# Side-chain swaps in a minibinder for a BLUF domain-containing protein

The target is a BLUF domain-containing protein from Alphaproteobacteria.

Target sequence: MSEQVHRLVYFSRNAMPGTSDEIVEGVHQILKSSRRNNARAGVTGALLFNSGCFAQVLEGPSSAVSETFERIQWDERHSEVLVLDYAPVDGRVFPDWSMSFVGASQSGQHLFGDVSAASGFNPIHLKAAQVLTTLHRLVMDEEKQTA

Starting binder: RRYRDMTPEERAEYLAEVRRFLEELQERFRRTGGEKPSRSELKRLYGYSFAVLASGDKELQEFFRSVLRLYAQ

Structure prediction before any mutation:
Amino acid sequence: MSEQVHRLVYFSRNAMPGTSDEIVEGVHQILKSSRRNNARAGVTGALLFNSGCFAQVLEGPSSAVSETFERIQWDERHSEVLVLDYAPVDGRVFPDWSMSFVGASQSGQHLFGDVSAASGFNPIHLKAAQVLTTLHRLVMDEEKQTA
Amino acid sequence: RRYRDMTPEERAEYLAEVRRFLEELQERFRRTGGEKPSRSELKRLYGYSFAVLASGDKELQEFFRSVLRLYAQ
Repeated sequence: MSEQVHRLVYFSRNAMPGTSDEIVEGVHQILKSSRRNNARAGVTGALLFNSGCFAQVLEGPSSAVSETFERIQWDERHSEVLVLDYAPVDGRVFPDWSMSFVGASQSGQHLFGDVSAASGFNPIHLKAAQVLTTLHRLVMDEEKQTA
Repeated sequence: RRYRDMTPEERAEYLAEVRRFLEELQERFRRTGGEKPSRSELKRLYGYSFAVLASGDKELQEFFRSVLRLYAQ
């Protein structure tokens, strides 16, 4: 029997120090290793970095998603990791990407508007469905631009 | 320590710890008329989110969400 696909959606805050350029380079290194590891594990997904915050969707077999996430959870390059959803799903939204990436955009800024504030923001209002929909739209928009 | 690496017994103990923490926050909210958790308490609360969701315990998941909602504005 094929394994049930699970989807995990999380939010976190950047904890990498340095200039904007140094942080961007750090994000690229995260992507390089994630793409390699995800391909080997059968995990697909998308990562958004905007306004000092990460949001990520991981899709794949339960064991692969959980193993991948628990490495991510303890990664020192971010903090305040909140899992917004982790559940079985009927199919992948990001089936063709070991890890798609979306950087700075107006849609990403709107998603993180209240969350990204350095003081006082509470990510409890951020919903997994919003993250998923925003990431999916942004990934599709990026694919159109490069096609 | 990673949740996925725990034995079933260790997971049960960890989830019991989570439940006690949720009960403490809920009781404090009731007793104090809405005192918000500290930043460190929020980090601890967020840190339990994976285990709560991965447990498959719908009652615990509903309880976790209800405690989160006490602090939503």

Every structure and binding outcome described here is computed rather than measured.

## Round 1: R4D and A54E

Introducing R4D and A54E gives a large decline in predicted binding. In the starting binder, loop residue R4 lies against target E67 and E70, with a backbone hydrogen bond to E70, while A54 on helix 2 touches target Y86. The variant cannot be placed reliably on the target, so the effects of the two new carboxylates are unresolved. The starting design remains the incumbent, the best design so far.

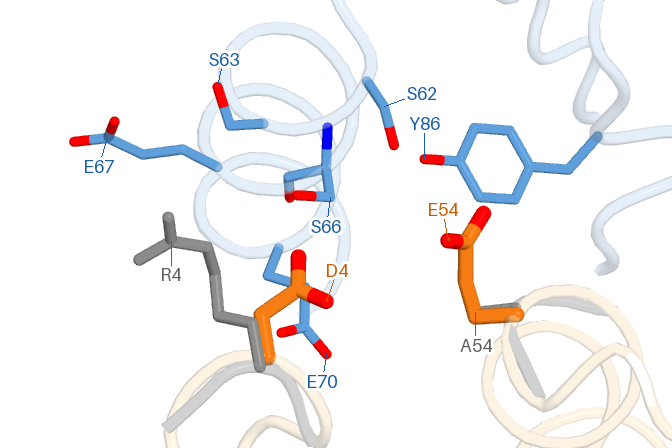
R4D and A54E overlaid on the earlier pose near target S66, E67, E70 and Y86, with old side chains gray, new ones orange and target residues blue. Dashes in these pictures mark polar contacts in a single prediction; some don't hold up in repeat predictions, and the text doesn't count them.

## Round 2: F50Y and A54E

With F50Y and A54E, the binder's predicted affinity falls. F50 on helix 2 sits among target L8, S66, F69, E70, V83 and Y86. Tyrosine keeps most of these neighbors and hydrogen-bonds to S66 but loses E70, while binder E54 still touches target Y86. Either new polar group could be costly beside this largely hydrophobic patch, and neither is kept.

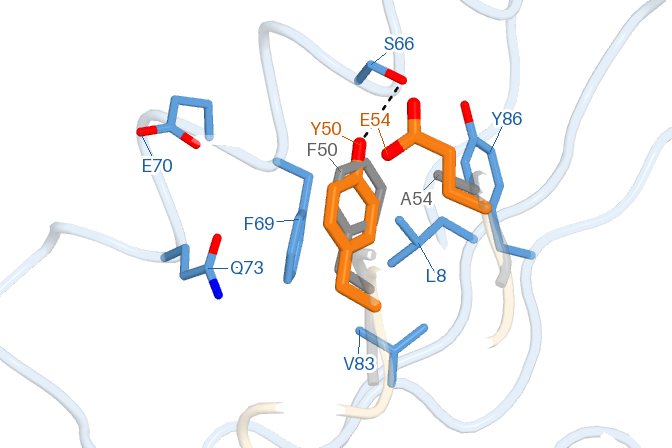
F50Y and A54E with target L8, S66, F69, E70, V83 and Y86.

## Round 3: Y46F and L68I

The Y46F and L68I variant is predicted to bind about as well as the incumbent, which stays. On helix 2, F46 keeps the tyrosine's contacts with target E80, L82 and P123. On helix 3, I68 meets target I124 just as leucine does. Both swaps preserve packing, and the hydroxyl of binder Y46 appears dispensable.

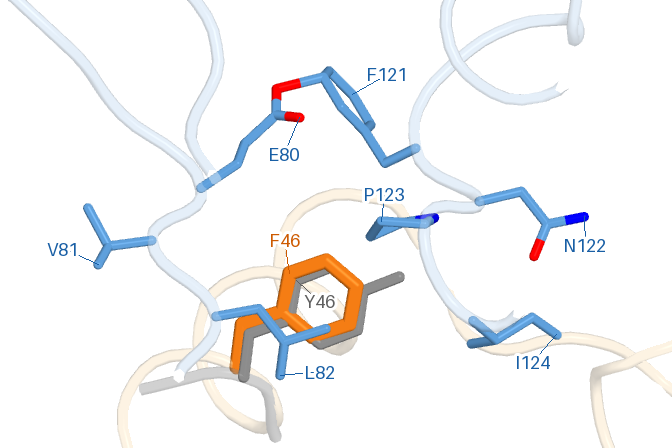
Y46F with target E80, L82, P123 and I124.

## Round 4: Y46V and A54L

The modelled interface with Y46V and A54L is far worse than the incumbent's. Valine removes the ring that covers target E80, L82 and P123, and leucine adds bulk where alanine meets target Y86. Lost packing and crowding are both plausible, but no dependable bound arrangement emerges to distinguish them.

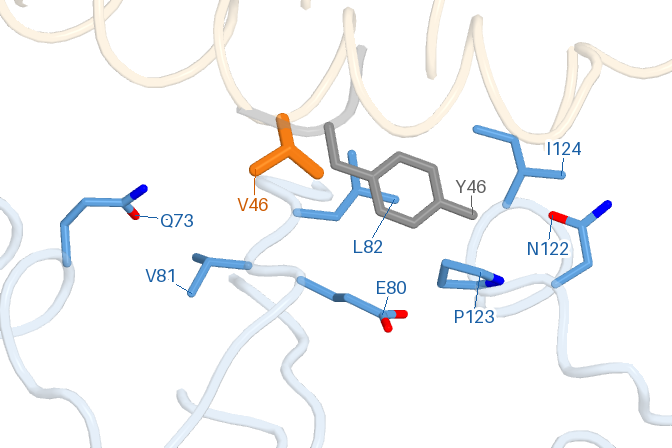
Y46V with target E80, V81, L82 and P123.

## Round 5: Y46H and F50V

Swapping in Y46H and F50V brings a steep drop in expected binding. A smaller, more polar ring replaces the tyrosine beside target L82, and a short branched group replaces the phenylalanine that reaches target L8 and F69. The binder's position becomes uncertain, possibly because helix 2 offers too little nonpolar surface.

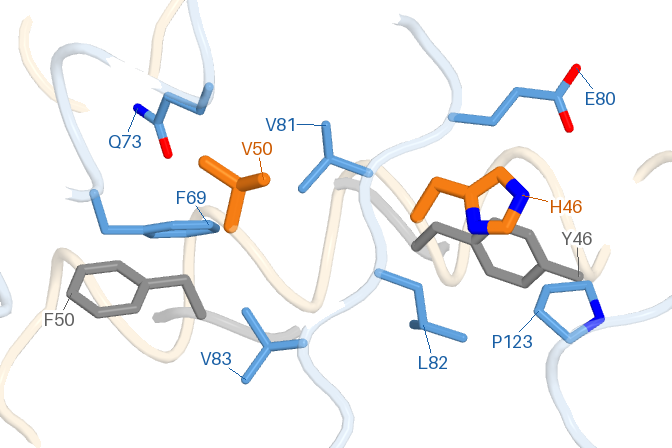
Y46H and F50V with target F69, E80, L82, V83 and P123.

## Round 6: R2N and S49V

When R2N and S49V modify the binder, its computed affinity falls sharply. In the incumbent, loop residue R2 rests on target E70, and S49 on helix 2 touches target V83 and hydrogen-bonds to its backbone. Valine has no hydroxyl for that bond, and asparagine lacks arginine's reach and charge. Either loss may contribute, as the variant has no well-defined placement.

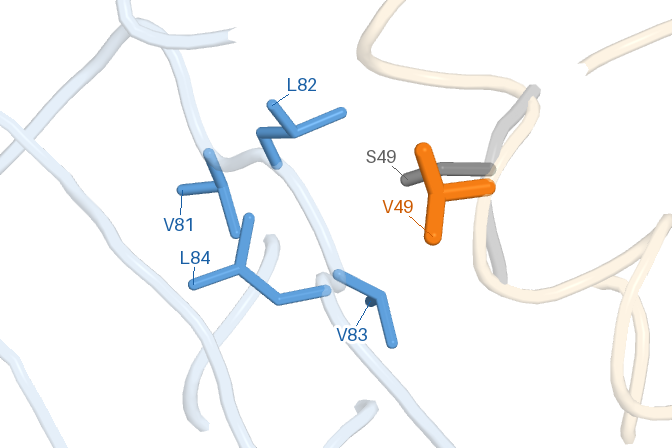
S49V overlaid on the earlier pose beside target V81, L82, V83 and L84.

## Round 7: S49A and F64Y

The S49A and F64Y variant is predicted to be a much weaker binder than the incumbent. Its bound geometry is unresolved. Alanine removes the hydroxyl that bonds to target V83 without adding bulk, whereas binder F64 on helix 3 has no consistent target contact to lose. The missing hydrogen bond is the likelier cause, although F64Y is not excluded.

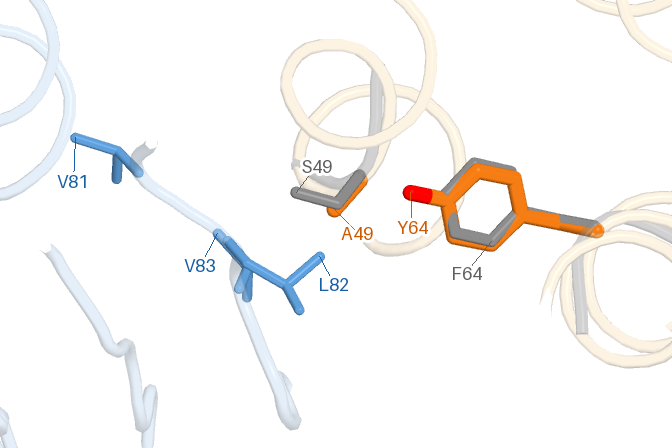
S49A and F64Y overlaid on the earlier pose beside target V81, L82 and V83.

## Round 8: F50M and Q73S

The interface with F50M and Q73S is expected to be worse than the incumbent's. Binder M50 retains target L8, S66, F69, V83 and Y86 but loses E70. At the binder's C-terminus, S73 grazes target N122, where glutamine has no lasting contact. Flexible methionine may fill the hydrophobic patch less snugly than a flat ring.

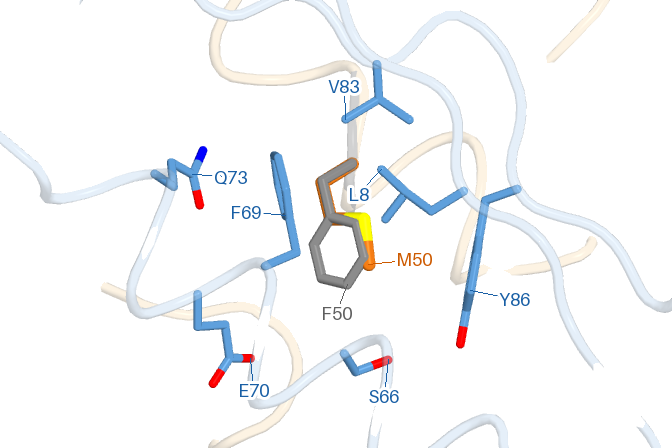
F50M with target L8, S66, F69, V83 and Y86.

## Round 9: R4N and F50H

Introducing R4N and F50H produces a large loss of predicted binding. Asparagine shortens the side chain lying on target E67 and E70, and histidine puts polar nitrogens in the ring that faces target L8, F69 and V83. Poor tolerance of polarity there would fit round 2, but the modelled complex is too uncertain to confirm it.

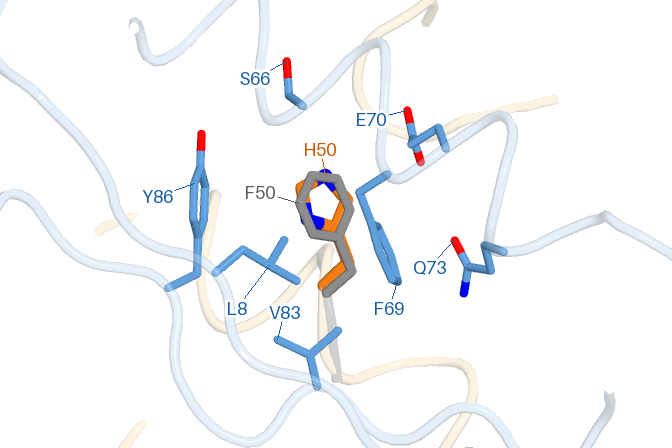
F50H overlaid on the earlier pose among target L8, F69, V83 and Y86.

## Round 10: R4M and L42K

With R4M and L42K, the binder's predicted affinity rises. M4 gives up the arginine's contacts with target E67 and E70 and only brushes S66. On helix 2, L42 has no regular partner on the target, whereas K42 forms a salt bridge with target E80. The new charge pair plausibly accounts for the gain, though the swaps are not tested separately. Both are carried forward in the new incumbent.

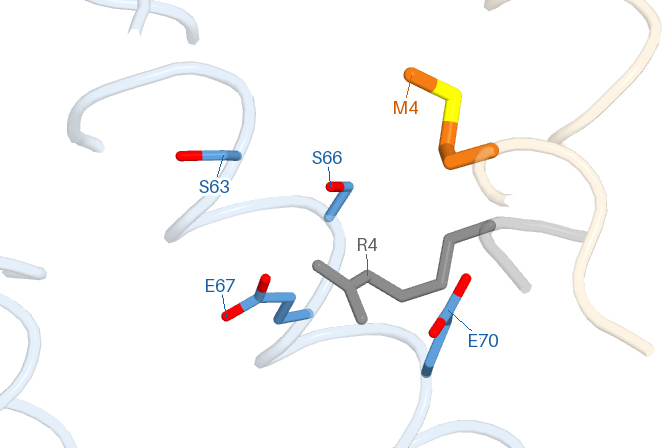
R4M with target S63, S66, E67 and E70.

## Round 11: R2F and F50M

The R2F and F50M variant is modelled as a weaker binder than the incumbent. F2 adds target S66 and F69 to the arginine's contact with E70, and M50 keeps target L8, F69, V83 and Y86. Binder P37, K42 and Y71 also gain contact with target F121. These contacts do not explain the decline, although F50M also accompanies one in round 8.

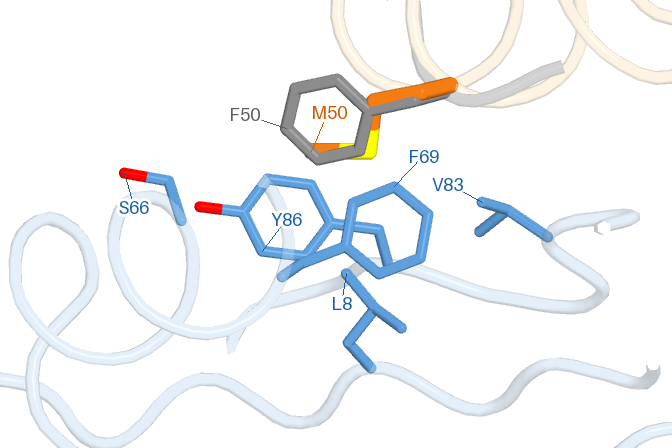
F50M beside target L8, S66, F69, V83 and Y86.

## Round 12: Y46N and R69K

The computed interface for Y46N and R69K is far poorer than the incumbent's. Binder Y46 spans target E80, V81, L82 and P123, while asparagine only touches L82 and hydrogen-bonds to the E80 backbone. The salt bridge from binder K42 also disappears. Since K69 on helix 3 preserves the arginine's contact with target I124, the missing ring is the more probable cause.

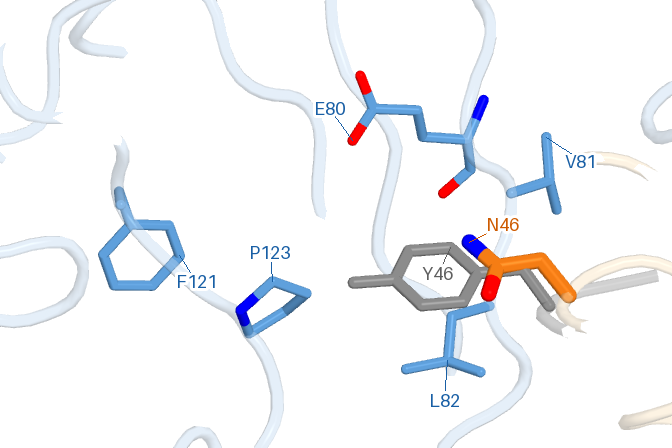
Y46N with target E80, V81, L82, F121 and P123.

## Round 13: S49N and A72E

Bringing in S49N and A72E greatly reduces predicted binding. N49 contacts target L82 and V83, but its hydrogen bond goes to the backbone of V81 instead of V83. In the binder's terminal loop, position 72 exchanges target I124 for N122. Binder R65 picks up I124, while binder Y46, L53 and F64 lose target V81, D85 and L82, respectively. Together these changes suggest a shifted, poorer fit.

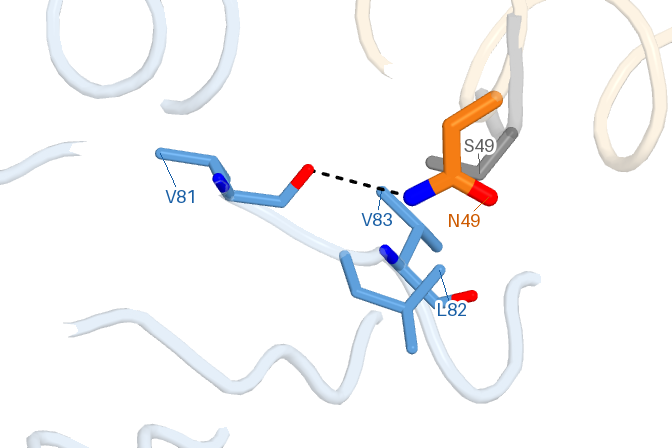
S49N with target V81, L82 and V83.

## Round 14: Y46F and S49V

Once Y46F and S49V are in place, the binder's expected affinity falls steeply. No reliable binding mode remains. Because Y46F is tolerated in round 3, suspicion rests on S49V, which replaces the hydroxyl bonded to target V83 with a branched, nonpolar group.

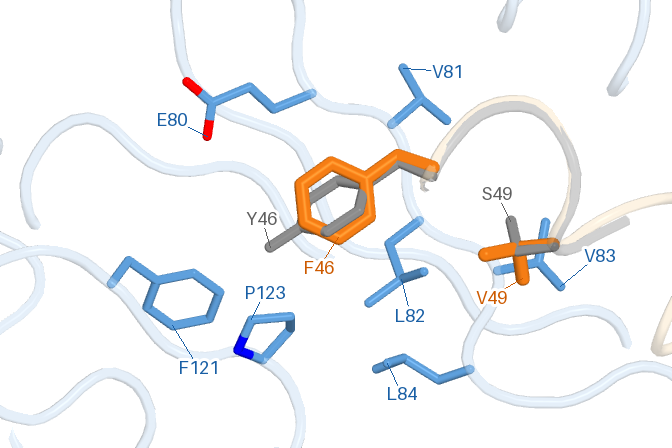
Y46F and S49V overlaid on the earlier pose near target E80, L82, V83 and P123.

## Round 15: M4E and L53Y

The M4E and L53Y variant is predicted to be a stronger binder than the incumbent. On helix 2, L53 touches target V83 and D85. Tyrosine extends this coverage to L84 and Y86 and hydrogen-bonds to the L84 backbone, a good match for a strand offering both packing surface and backbone polar groups. Binder E4 settles against target S66, which methionine only skims, while binder Y46 loses target V81. Either swap may contribute, and both pass into the new incumbent.

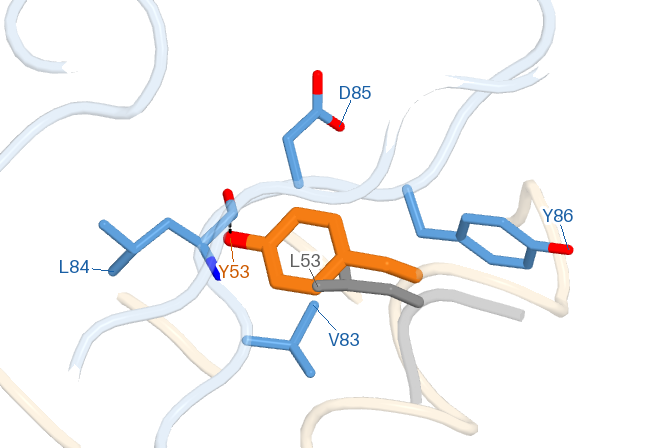
L53Y with target V83, L84, D85 and Y86.

## Round 16: T7S and K36L

The predicted interface with T7S and K36L is about equal to the incumbent's. Neither loop position holds a contact with the target before or after the swap. Binder Y46 regains target V81 without evident benefit, and the swaps are not retained.

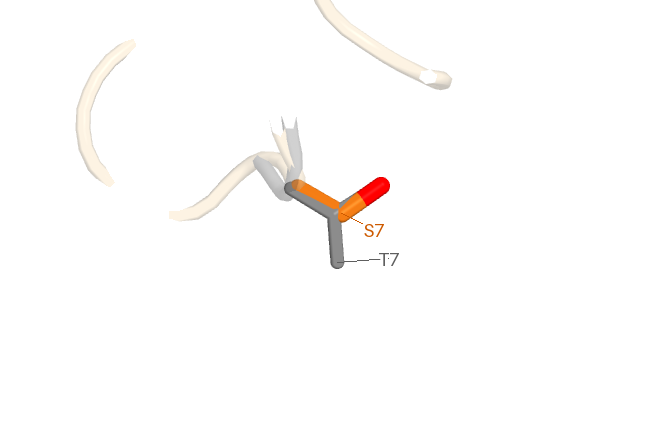
T7S, with no target residue near enough to be drawn.

## Round 17: R2D and Y53I

Introducing R2D and Y53I leads to a large decline in computed binding. The incumbent's R2 forms a salt bridge with target E70, and aspartate puts a like charge there instead. Binder I53 still touches target V83, D85 and Y86 but loses both packing and the hydrogen bond at L84. Repulsion and a looser hold on the strand may both matter, despite a new contact between binder S49 and target L82.

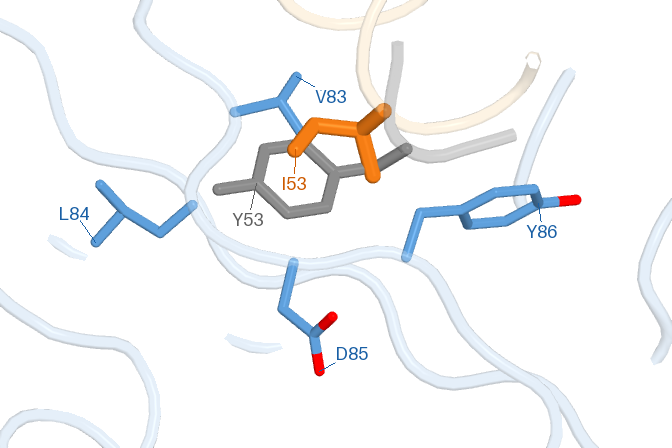
Y53I with target V83, L84, D85 and Y86.

## Round 18: S49V and F50S

With S49V and F50S, the binder's modelled affinity drops sharply. The pair removes both the hydroxyl that bonds to target V83 and the ring seated among target L8, S66, F69, V83 and Y86. Losing these adjacent anchors probably explains why the variant finds no clear position on the target.

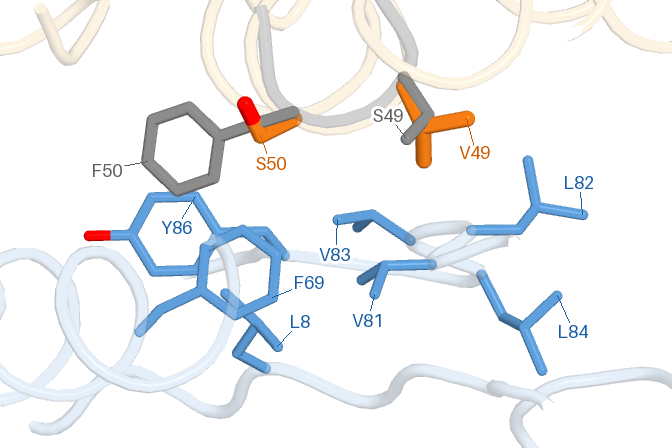
F50S and S49V overlaid on the earlier pose near target L8, F69, V83 and Y86.

## Round 19: Y53K and A72W

The Y53K and A72W variant is expected to bind far more weakly than the incumbent. K53 keeps target V83 and L84, including the backbone hydrogen bond, but loses D85 and Y86. Binder W72 leaves target I124 for N122 and P123, adding a backbone hydrogen bond to N122. The hydrogen bonds apparently cannot offset the altered packing, though the responsible swap is unknown.

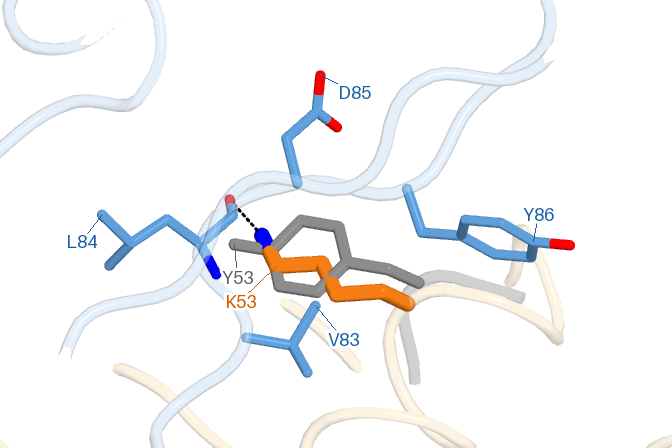
Y53K with target V83, L84, D85 and Y86.

## Final design

The best design overall is the round 15 variant, which differs from the start by R4E, L42K and L53Y. It is predicted to bind far better than the starting design, and its interface is modelled with confidence.

Final sequence: RRYEDMTPEERAEYLAEVRRFLEELQERFRRTGGEKPSRSEKKRLYGYSFAVYASGDKELQEFFRSVLRLYAQ

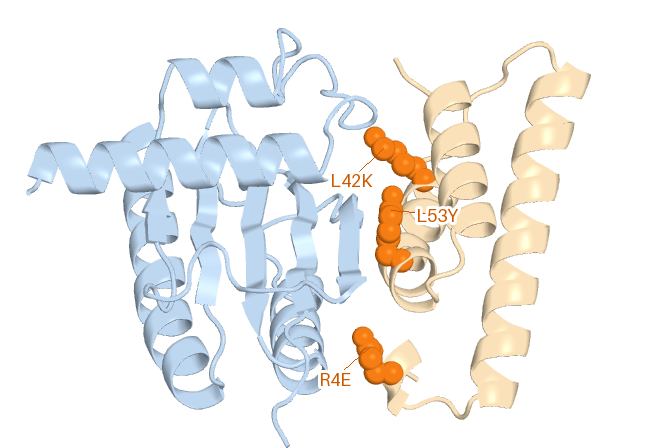
The final complex, with the target pale blue, the binder pale orange and side chains that differ from the start as orange spheres.

## What the target wants from a binder

The predictions favor a binder whose helix 2 lies along target residues E80 to Y86, combining aromatic packing with hydrogen bonds to the target backbone. Because all swaps come in pairs, preferences at single positions are inferences.

On that helix, they favor tyrosine or phenylalanine at 46 over target E80 and L82, serine at 49 for the V83 backbone, and phenylalanine at 50 against target L8, F69, V83 and Y86. Tyrosine at 53 both covers the strand and bonds to target L84, and a small alanine at 54 fits beside target Y86.

Around this core, the preferred design pairs binder K42 with target E80 and binder R2 with target E70. Binder F64 and L68 cover target L82, while binder L68, R69 and A72 surround target I124. Binder position 4 needs no positive charge, and positions 7 and 36 appear to matter little.

The predictions argue against replacing binder S49 or F50, shrinking the ring at 46, exchanging Y53 for isoleucine or lysine, enlarging A54 or A72, or placing an acidic residue at 2.